Q: How does the starting antibody Fv sit on its target, eukaryotic translation initiation factor 5 from Marseilleviridae?

The target sequence is MELVISSPKQPKIVPINPDFGDDPFYRYKTKQLVLSFKNGKTFFENLESVSKDLCVDIGELPKFLSISLGGSSGFDKKRKLHWISGEHNPKDVEEKYRTFLFKLVICETCGQPELERRKNVLVCRGDGSSFSLKSLELNDRFLKFLTR

The starting design is VH: EVQLQESGPSLVKPSQTLSLTCSVTGDLVTRMYWSWIRKFPGNKLEYMGYITLSGGAYYHPSLKSRISITRDTSKNQHYLQLSSVTTEDTATYYCANRSGRYWGEGTLVTVSA VL: DIVLTQSPATLSVTPGDSVSLSCRASQSVEYKLHWYQQKSHESPRLLIKYAYLRSSGIPSRFSGSGSGTDFTLSINSVETEDFGMYFCQQPLKEIRTFGGGTKLEIK

Predicted structure:
Amino acid sequence: MELVISSPKQPKIVPINPDFGDDPFYRYKTKQLVLSFKNGKTFFENLESVSKDLCVDIGELPKFLSISLGGSSGFDKKRKLHWISGEHNPKDVEEKYRTFLFKLVICETCGQPELERRKNVLVCRGDGSSFSLKSLELNDRFLKFLTR
Amino acid sequence: EVQLQESGPSLVKPSQTLSLTCSVTGDLVTRMYWSWIRKFPGNKLEYMGYITLSGGAYYHPSLKSRISITRDTSKNQHYLQLSSVTTEDTATYYCANRSGRYWGEGTLVTVSA
Amino acid sequence: DIVLTQSPATLSVTPGDSVSLSCRASQSVEYKLHWYQQKSHESPRLLIKYAYLRSSGIPSRFSGSGSGTDFTLSINSVETEDFGMYFCQQPLKEIRTFGGGTKLEIK
């Protein structure tokens, strides 16, 4: 099941945790992340909706992806879209997005996408499990971004 | 910390029903999907099935006619029942959460006349 | 059924050696392959999920790679606690399956 697609494809609803793709009653879902390309950049067409479903700040995913793919991120005021540098294959973006989901969104204890950041830890809203940000093997630039 | 412990008989006669209990401590049984896996002599692992957050269960097709996975939220336990056992069901039985992060210690069940 | 074939069946090494264990699927499982370690008299331990993501608490000497039908578990500088069985598993289909295992043993 594809998590990331390119425009003009219409996004489908997908489970946030791919472990539950075979369970039709799984309730934690979001739209496929939609990419578009312009002027050597990758733009995120539906980032606000996806970020809301993941319960993360809208800048977190672009920042993570840009660092993971070796570039920069920003916001285009005219288009009102977040971007990362480079025109990236959706499959390559999806690999990094999957890493983001498992490290920052999905609780390793229960498998539910209920992590919430509290200072230097992630706490599962459902079971109270706590995970140090340091233990996640995050890039140092991204860790500094999260803790600013 | 989540911990799992299997319990049940170590010897079962052919044609009987094998019943095992997995006791969960450190979290509620309703917060995870729970699975049963068995390891045959010769180190072959078989995924038997799992139970979802809502209590529905999914089973390996080869076992579907004789397997049941259930839970009891008041006791914080989940269960395996395997009916009509034969000597080919001799294995070490493990409970685990569906992601495979937490496993019980395993319990050897021998099916013998 | 998706058949997972692991090779070699046994791998004899000296601590400090680096090794690679192979898992091949009979049909594509995309990125959806897990690796487990099982030492004698212990329960399986999840090492790698989704081909490359280390489970929490797994040392960095373990890494996974591959997609589609061919997957590799790599151990850089094997330590004495690493000896035991290694299994791959595809977790995606209703018929979830394990590979036959690779035994990592001391030379």

A: With each chain numbered sequentially, both antibody chains meet an acidic target loop carrying D19, F20, D22 and D23. Light CDR-L2 also lies against the target's helical E95, T99 and F102, while heavy CDR-H3 reaches target E108 and T109. All structures and outcomes here are computed by a prediction model, with none measured in an assay.

Q: What does the first trial, heavy L53A + heavy R98L + light Y52D, do?

A: It is predicted to be tolerated, without a gain, so the starting design remains the parent sequence. Heavy position 98 in CDR-H3 loses its salt bridge to target D22, and heavy 53 loses a faint contact with target Q112. Light D52 gives up hydrogen bonds and puts a negative charge near target E95. The contacts do not explain why this costs so little.

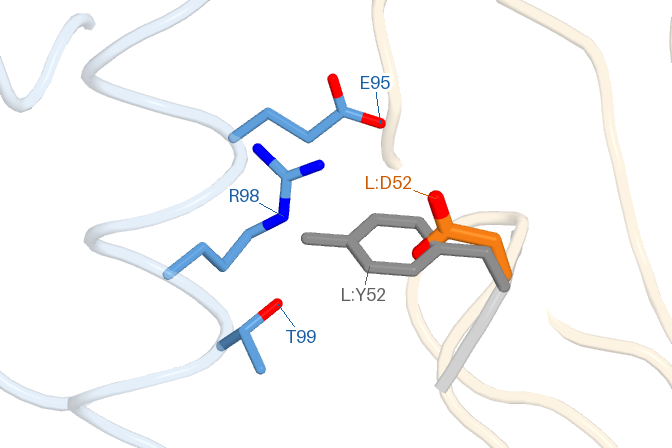
Light Y52D is shown near target E95, R98 and T99, with the old side chain gray, the new one orange and target residues blue. The close-ups each come from a single predicted structure, whose polar contacts are dashed; the text goes by what most predictions agree on, which may be fewer bonds.

Q: What about heavy Y33P + light Y52S + light E94A?

A: Predicted affinity is about the same, and the mutations are not kept. In CDR-H1, heavy P33 still rests against target F20 but lacks the tyrosine's hydrogen bond to target D23. Light S52 only grazes target E95, and light A94 in CDR-L3 just reaches target D22.

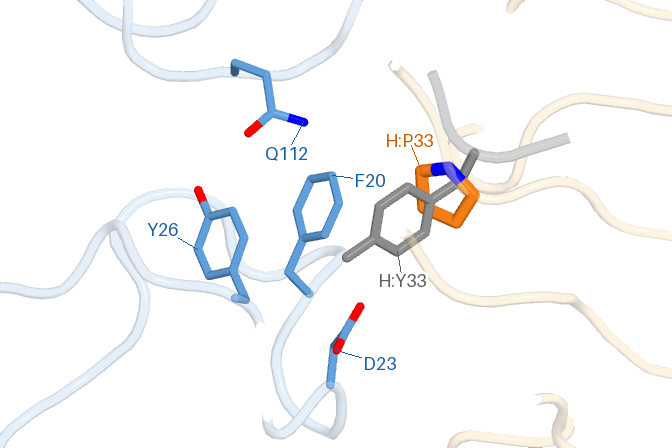
Heavy Y33P is shown with target F20, D23, Y26 and Q112.

Q: And light Y50V + light Y52R, both in CDR-L2?

A: The pair is predicted to be severely damaging. Light Y50 lies against target P18 and F102 and hydrogen-bonds to both the backbone and side chain of target D19. Valine keeps only the F102 contact. Light R52 forms a salt bridge with target E95, which apparently cannot make up the difference.

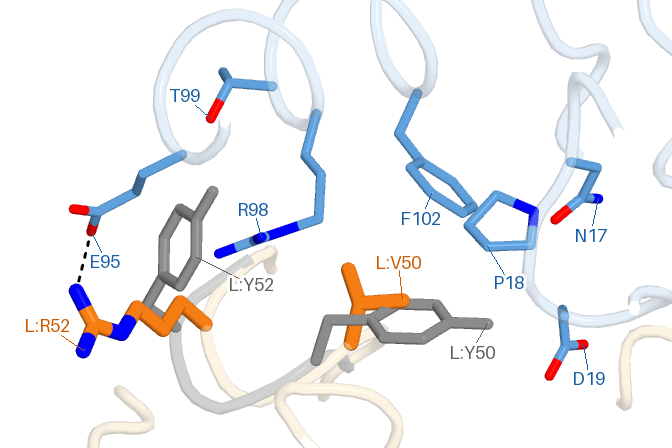
Light Y50V + light Y52R appear with target P18, D19, E95 and F102.

Q: How does heavy Y50S + heavy L53Y + heavy Y58F fare?

A: This CDR-H2 variant scores level with the parent sequence, which stays. Heavy S50 loses the hydrogen bond to target D22, while heavy Y53 gains packing against target Y26 and Q112, and heavy F58 against D22. The added aromatic contact may offset the lost bond.

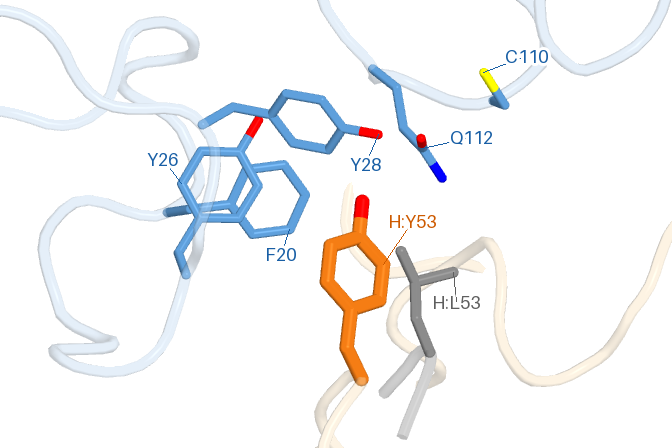
Heavy L53Y is drawn among target F20, Y26 and Q112.

Q: What comes of heavy Y33V + heavy S99G?

A: It is expected to hurt. Heavy V33 keeps contact with target F20 but loses D23, and heavy 99 brushes target D19 as before. Proline at heavy 33 shed the same contacts without an overall penalty, so that loss is an incomplete explanation. Glycine might also loosen CDR-H3.

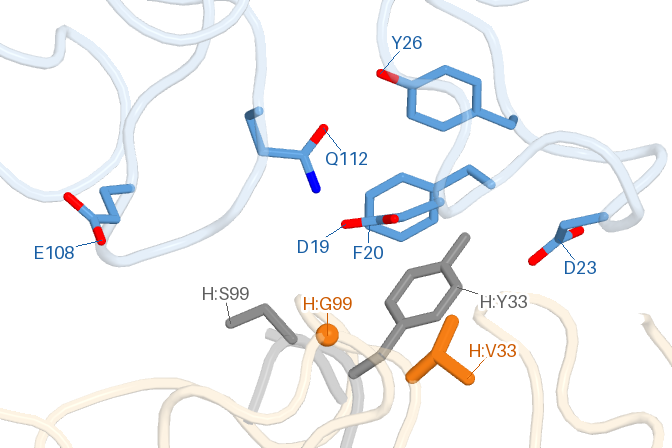
Heavy Y33V + heavy S99G are shown with target D19, F20 and D23.

Q: What about light Y31W + light Y52S + light L92Q?

A: These are predicted to be tolerated, leaving the parent sequence unchanged. In CDR-L1, tryptophan lies against target R98 as tyrosine does, and light 92 makes no lasting contact either way. Light S52 again gives up hydrogen bonds to target E95 and T99, suggesting that they are dispensable.

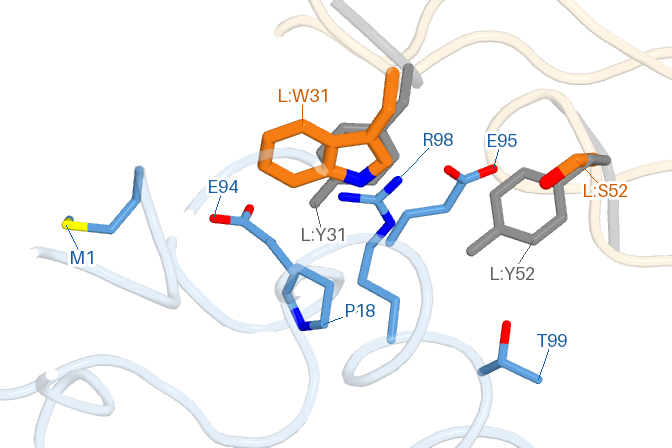
Light Y31W + light Y52S appear beside target E95, R98 and T99.

Q: And heavy R31Y + heavy Y33I + light Y50K?

A: Predicted affinity is far lower. The variant cannot be placed reliably on the target, so its contacts are unknown. In the parent sequence, heavy R31 engages target G126, heavy Y33 meets target F20 and D23, and light Y50 bonds to target D19. Any of these losses could contribute.

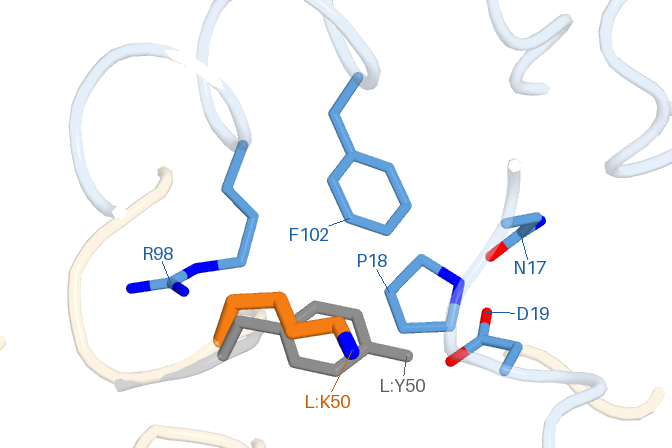
Light Y50K, laid onto the parent sequence's pose, is shown with target P18, D19 and F102.

Q: What happens with heavy Y33P + heavy G56V + light E94A?

A: The combination is predicted to be advantageous and becomes the parent sequence. In CDR-H2, heavy V56 puts a hydrophobic side chain against target F25, where glycine makes no stable contact. Heavy P33 retains target F20, and light A94 settles against target D22, replacing an acid near that acidic loop. Those two mutations brought no gain alongside light Y52S, which points toward the valine, though no trial isolates it.

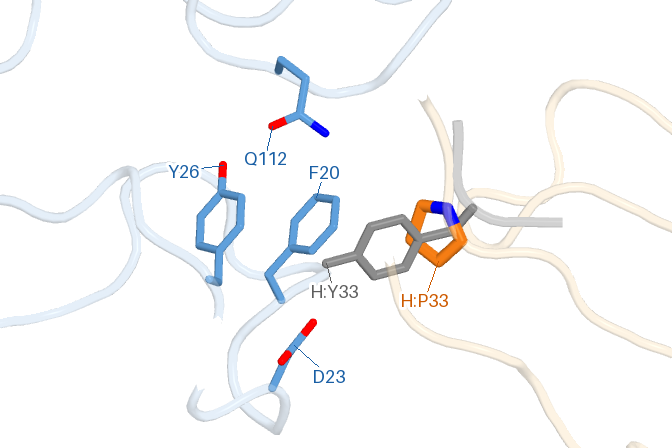
Heavy Y33P is drawn beside target F20, D23, Y26 and Q112.

Q: From there, what does heavy L53Q + heavy S54L do?

A: It scores below the new parent sequence. Heavy L53 rests against target F20, whereas the polar glutamine only skims it. Heavy 54 contacts target F25 as either residue, but heavy T52 loses its packing against target D23. A poorer fit of CDR-H2 is a plausible cause.

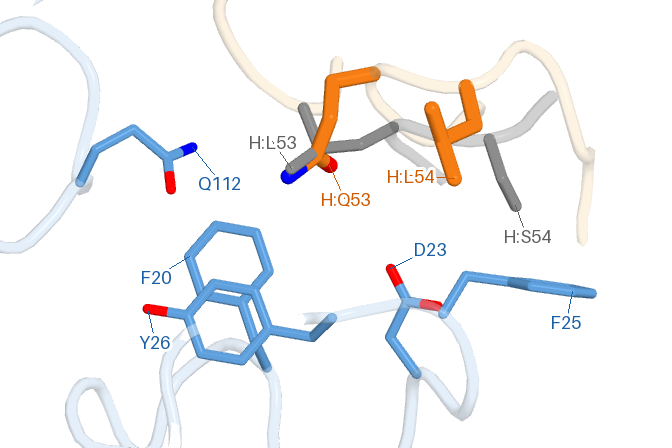
Heavy L53Q + heavy S54L appear with target F20, D23 and F25.

Q: How about heavy Y102M + light K49H?

A: This pair is predicted to destabilize the complex. Heavy M102 preserves the CDR-H3 contact with target T109. In the light framework, histidine still touches target F102 and E108, but the salt bridge that light K49 makes to E108 in this parent sequence is gone. Histidine is mostly uncharged, which may account for the drop.

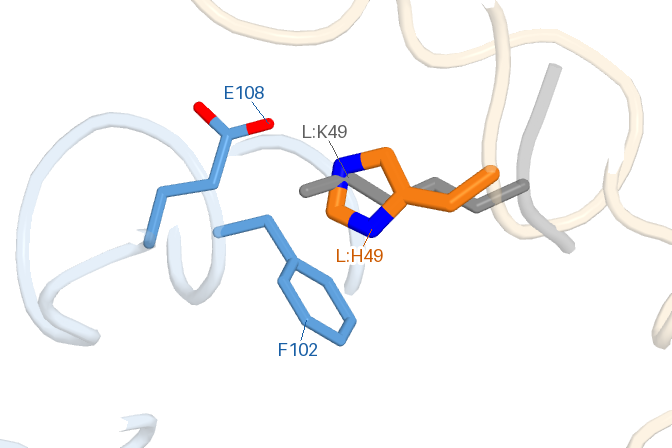
Light K49H is shown with target F102 and E108.

Q: And heavy Y50E + heavy Y58W?

A: Predicted affinity is lower. Heavy E50 loses the hydrogen bond to target D22, and heavy W58 loses the tyrosine's slight contact with target D22 and P24. Since the earlier variant with heavy S50 managed without that bond, the trouble may be added negative charge near an acidic loop, or the tryptophan's bulk.

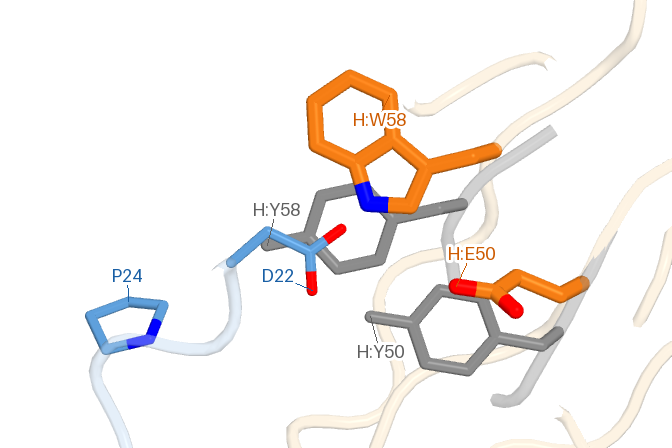
Heavy Y58W + heavy Y50E are drawn with target D22 and P24.

Q: What is the result of heavy S54F + light Y50N?

A: It scores far below the parent sequence. No dependable arrangement of the complex emerges, so new contacts cannot be read. Heavy S54 ordinarily sits against target F25, and light Y50 spans target P18, D19 and F102. Asparagine is probably too short to do the same, although the phenylalanine may share the blame.

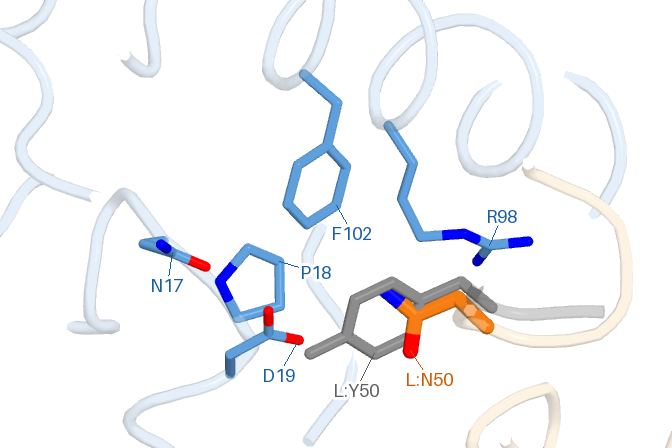
Light Y50N appears with target P18, D19 and F102.

Q: What about heavy A57T + light Y52N?

A: Predicted affinity is higher, and both mutations pass into the parent sequence. Light N52 hydrogen-bonds to the side chain of target E95, replacing the tyrosine's packing and its bonds to the E95 backbone and target R98. Heavy 57 makes no sustained contact before or after, but its neighbours gain some: heavy S54 bonds to target D23, heavy V56 reaches target P24, and heavy Y58 lies against target D22. Threonine may adjust CDR-H2, but the two mutations' contributions cannot be separated.

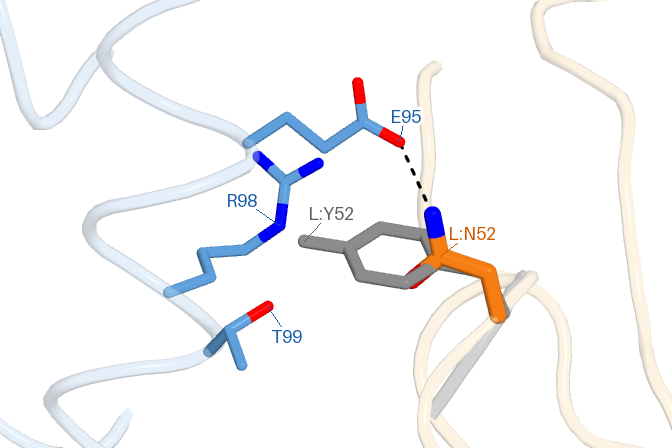
Light Y52N is shown beside target E95, R98 and T99.

Q: How does heavy T30Q + heavy P33L + heavy N97H compare?

A: The set is predicted to be damaging. Heavy Q30 loses the threonine's packing against target C110 and D127. Heavy L33 still meets target F20, and heavy 97 remains at the margin near target T109. The three newly gained CDR-H2 contacts also vanish, suggesting that the larger side chains shift the heavy chain's seating.

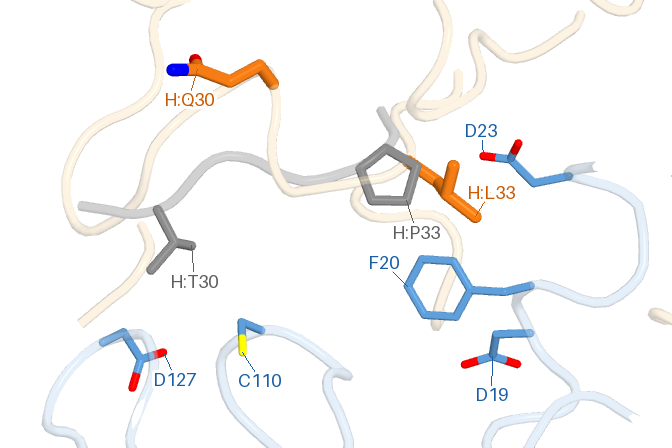
Heavy P33L + heavy T30Q are drawn with target F20, C110 and D127.

Q: And heavy T52I + light Y50F?

A: Together they are expected to hurt. Heavy I52 contacts target D23 as threonine does, though nearby heavy S54 loses its bond to that residue. Light F50 keeps a ring against target F102 but, lacking a hydroxyl, makes neither hydrogen bond to target D19. This suggests that the hydroxyl matters as well as the ring.

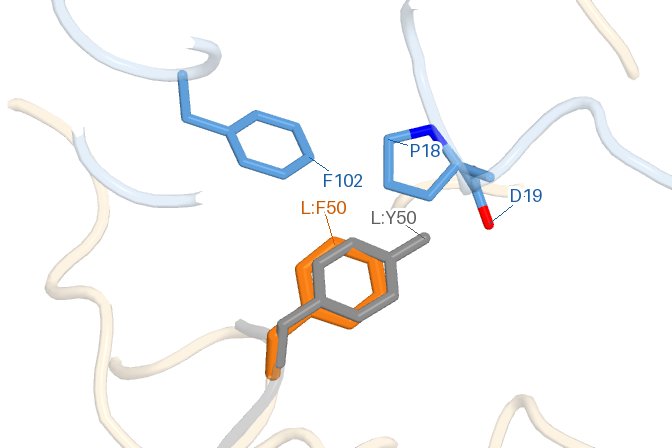
Light Y50F is shown among target P18, D19 and F102.

Q: What does heavy S54K + heavy R98K + light Y50D give?

A: It is predicted to destabilize the complex greatly. Heavy K54 loses the hydrogen bond to target D23, while heavy K98 preserves the salt bridge to target D22. Light D50 removes the aromatic packing and sets a negative charge beside target D19, likely replacing hydrogen bonds with repulsion.

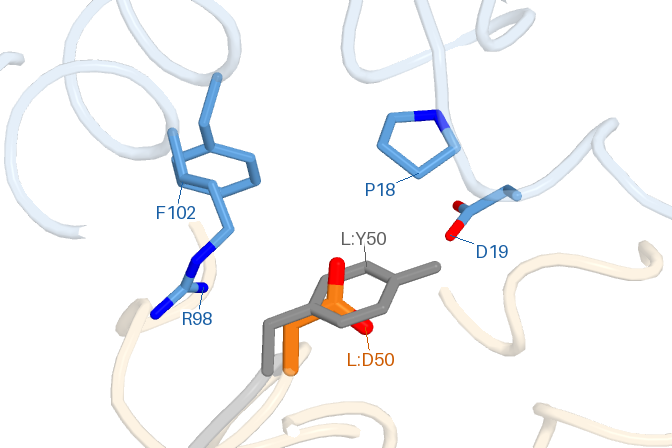
Light Y50D appears with target P18, D19, R98 and F102.

Q: What about heavy Y50W + light N52Y + light R96Y?

A: That variant scores below the parent sequence. Heavy W50 touches target D22 without the former hydrogen bond. In CDR-L3, light Y96 trades a salt bridge with target D19 for a hydrogen bond to D22, and light Y52 resumes its contacts with target E95 and R98. Losing positive charge at the acidic loop may contribute.

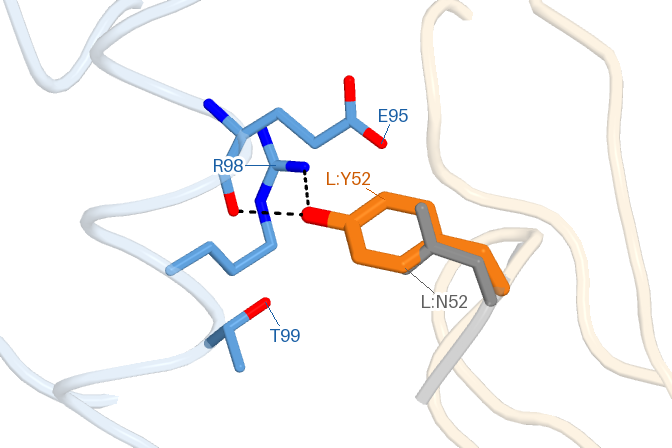
Light N52Y is drawn with target E95, R98 and T99.

Q: Which design comes out best overall?

A: It carries heavy Y33P + heavy G56V + heavy A57T + light Y52N + light E94A. It scores far above the starting design, and its interface is predicted with confidence.

Its sequence is VH: EVQLQESGPSLVKPSQTLSLTCSVTGDLVTRMPWSWIRKFPGNKLEYMGYITLSGVTYYHPSLKSRISITRDTSKNQHYLQLSSVTTEDTATYYCANRSGRYWGEGTLVTVSA VL: DIVLTQSPATLSVTPGDSVSLSCRASQSVEYKLHWYQQKSHESPRLLIKYANLRSSGIPSRFSGSGSGTDFTLSINSVETEDFGMYFCQQPLKAIRTFGGGTKLEIK

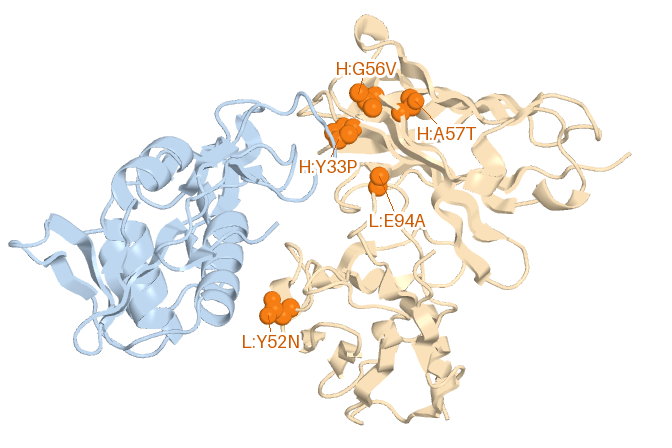
The whole final complex is shown with the target pale blue, the binder pale orange and side chains that differ from the start as orange spheres.

Q: What does this target want from a binder?

A: The predictions most consistently favor tyrosine at light 50, with its ring against target P18 and F102 and its hydrogen bonds to target D19. Every variant replacing it has lower predicted affinity, though each also carries other mutations.

They also favor positive charges facing the target's acids: light K49 at E108 and light R96 at D19. Heavy R98 pairs with target D22 but appears more replaceable. Over target F20, P24 and F25, the preferred design places nonpolar heavy P33, L53 and V56, with heavy S54 and Y50 hydrogen-bonding to target D23 and D22. Compact residues suit heavy 30 and light 94. Light 52 accepts several side chains, with asparagine favored in company with heavy T57.

The predictions argue against adding acids near target D19 and D22, removing the light chain's salt bridges, or introducing larger residues that unseat CDR-H2 from the target's acidic loop.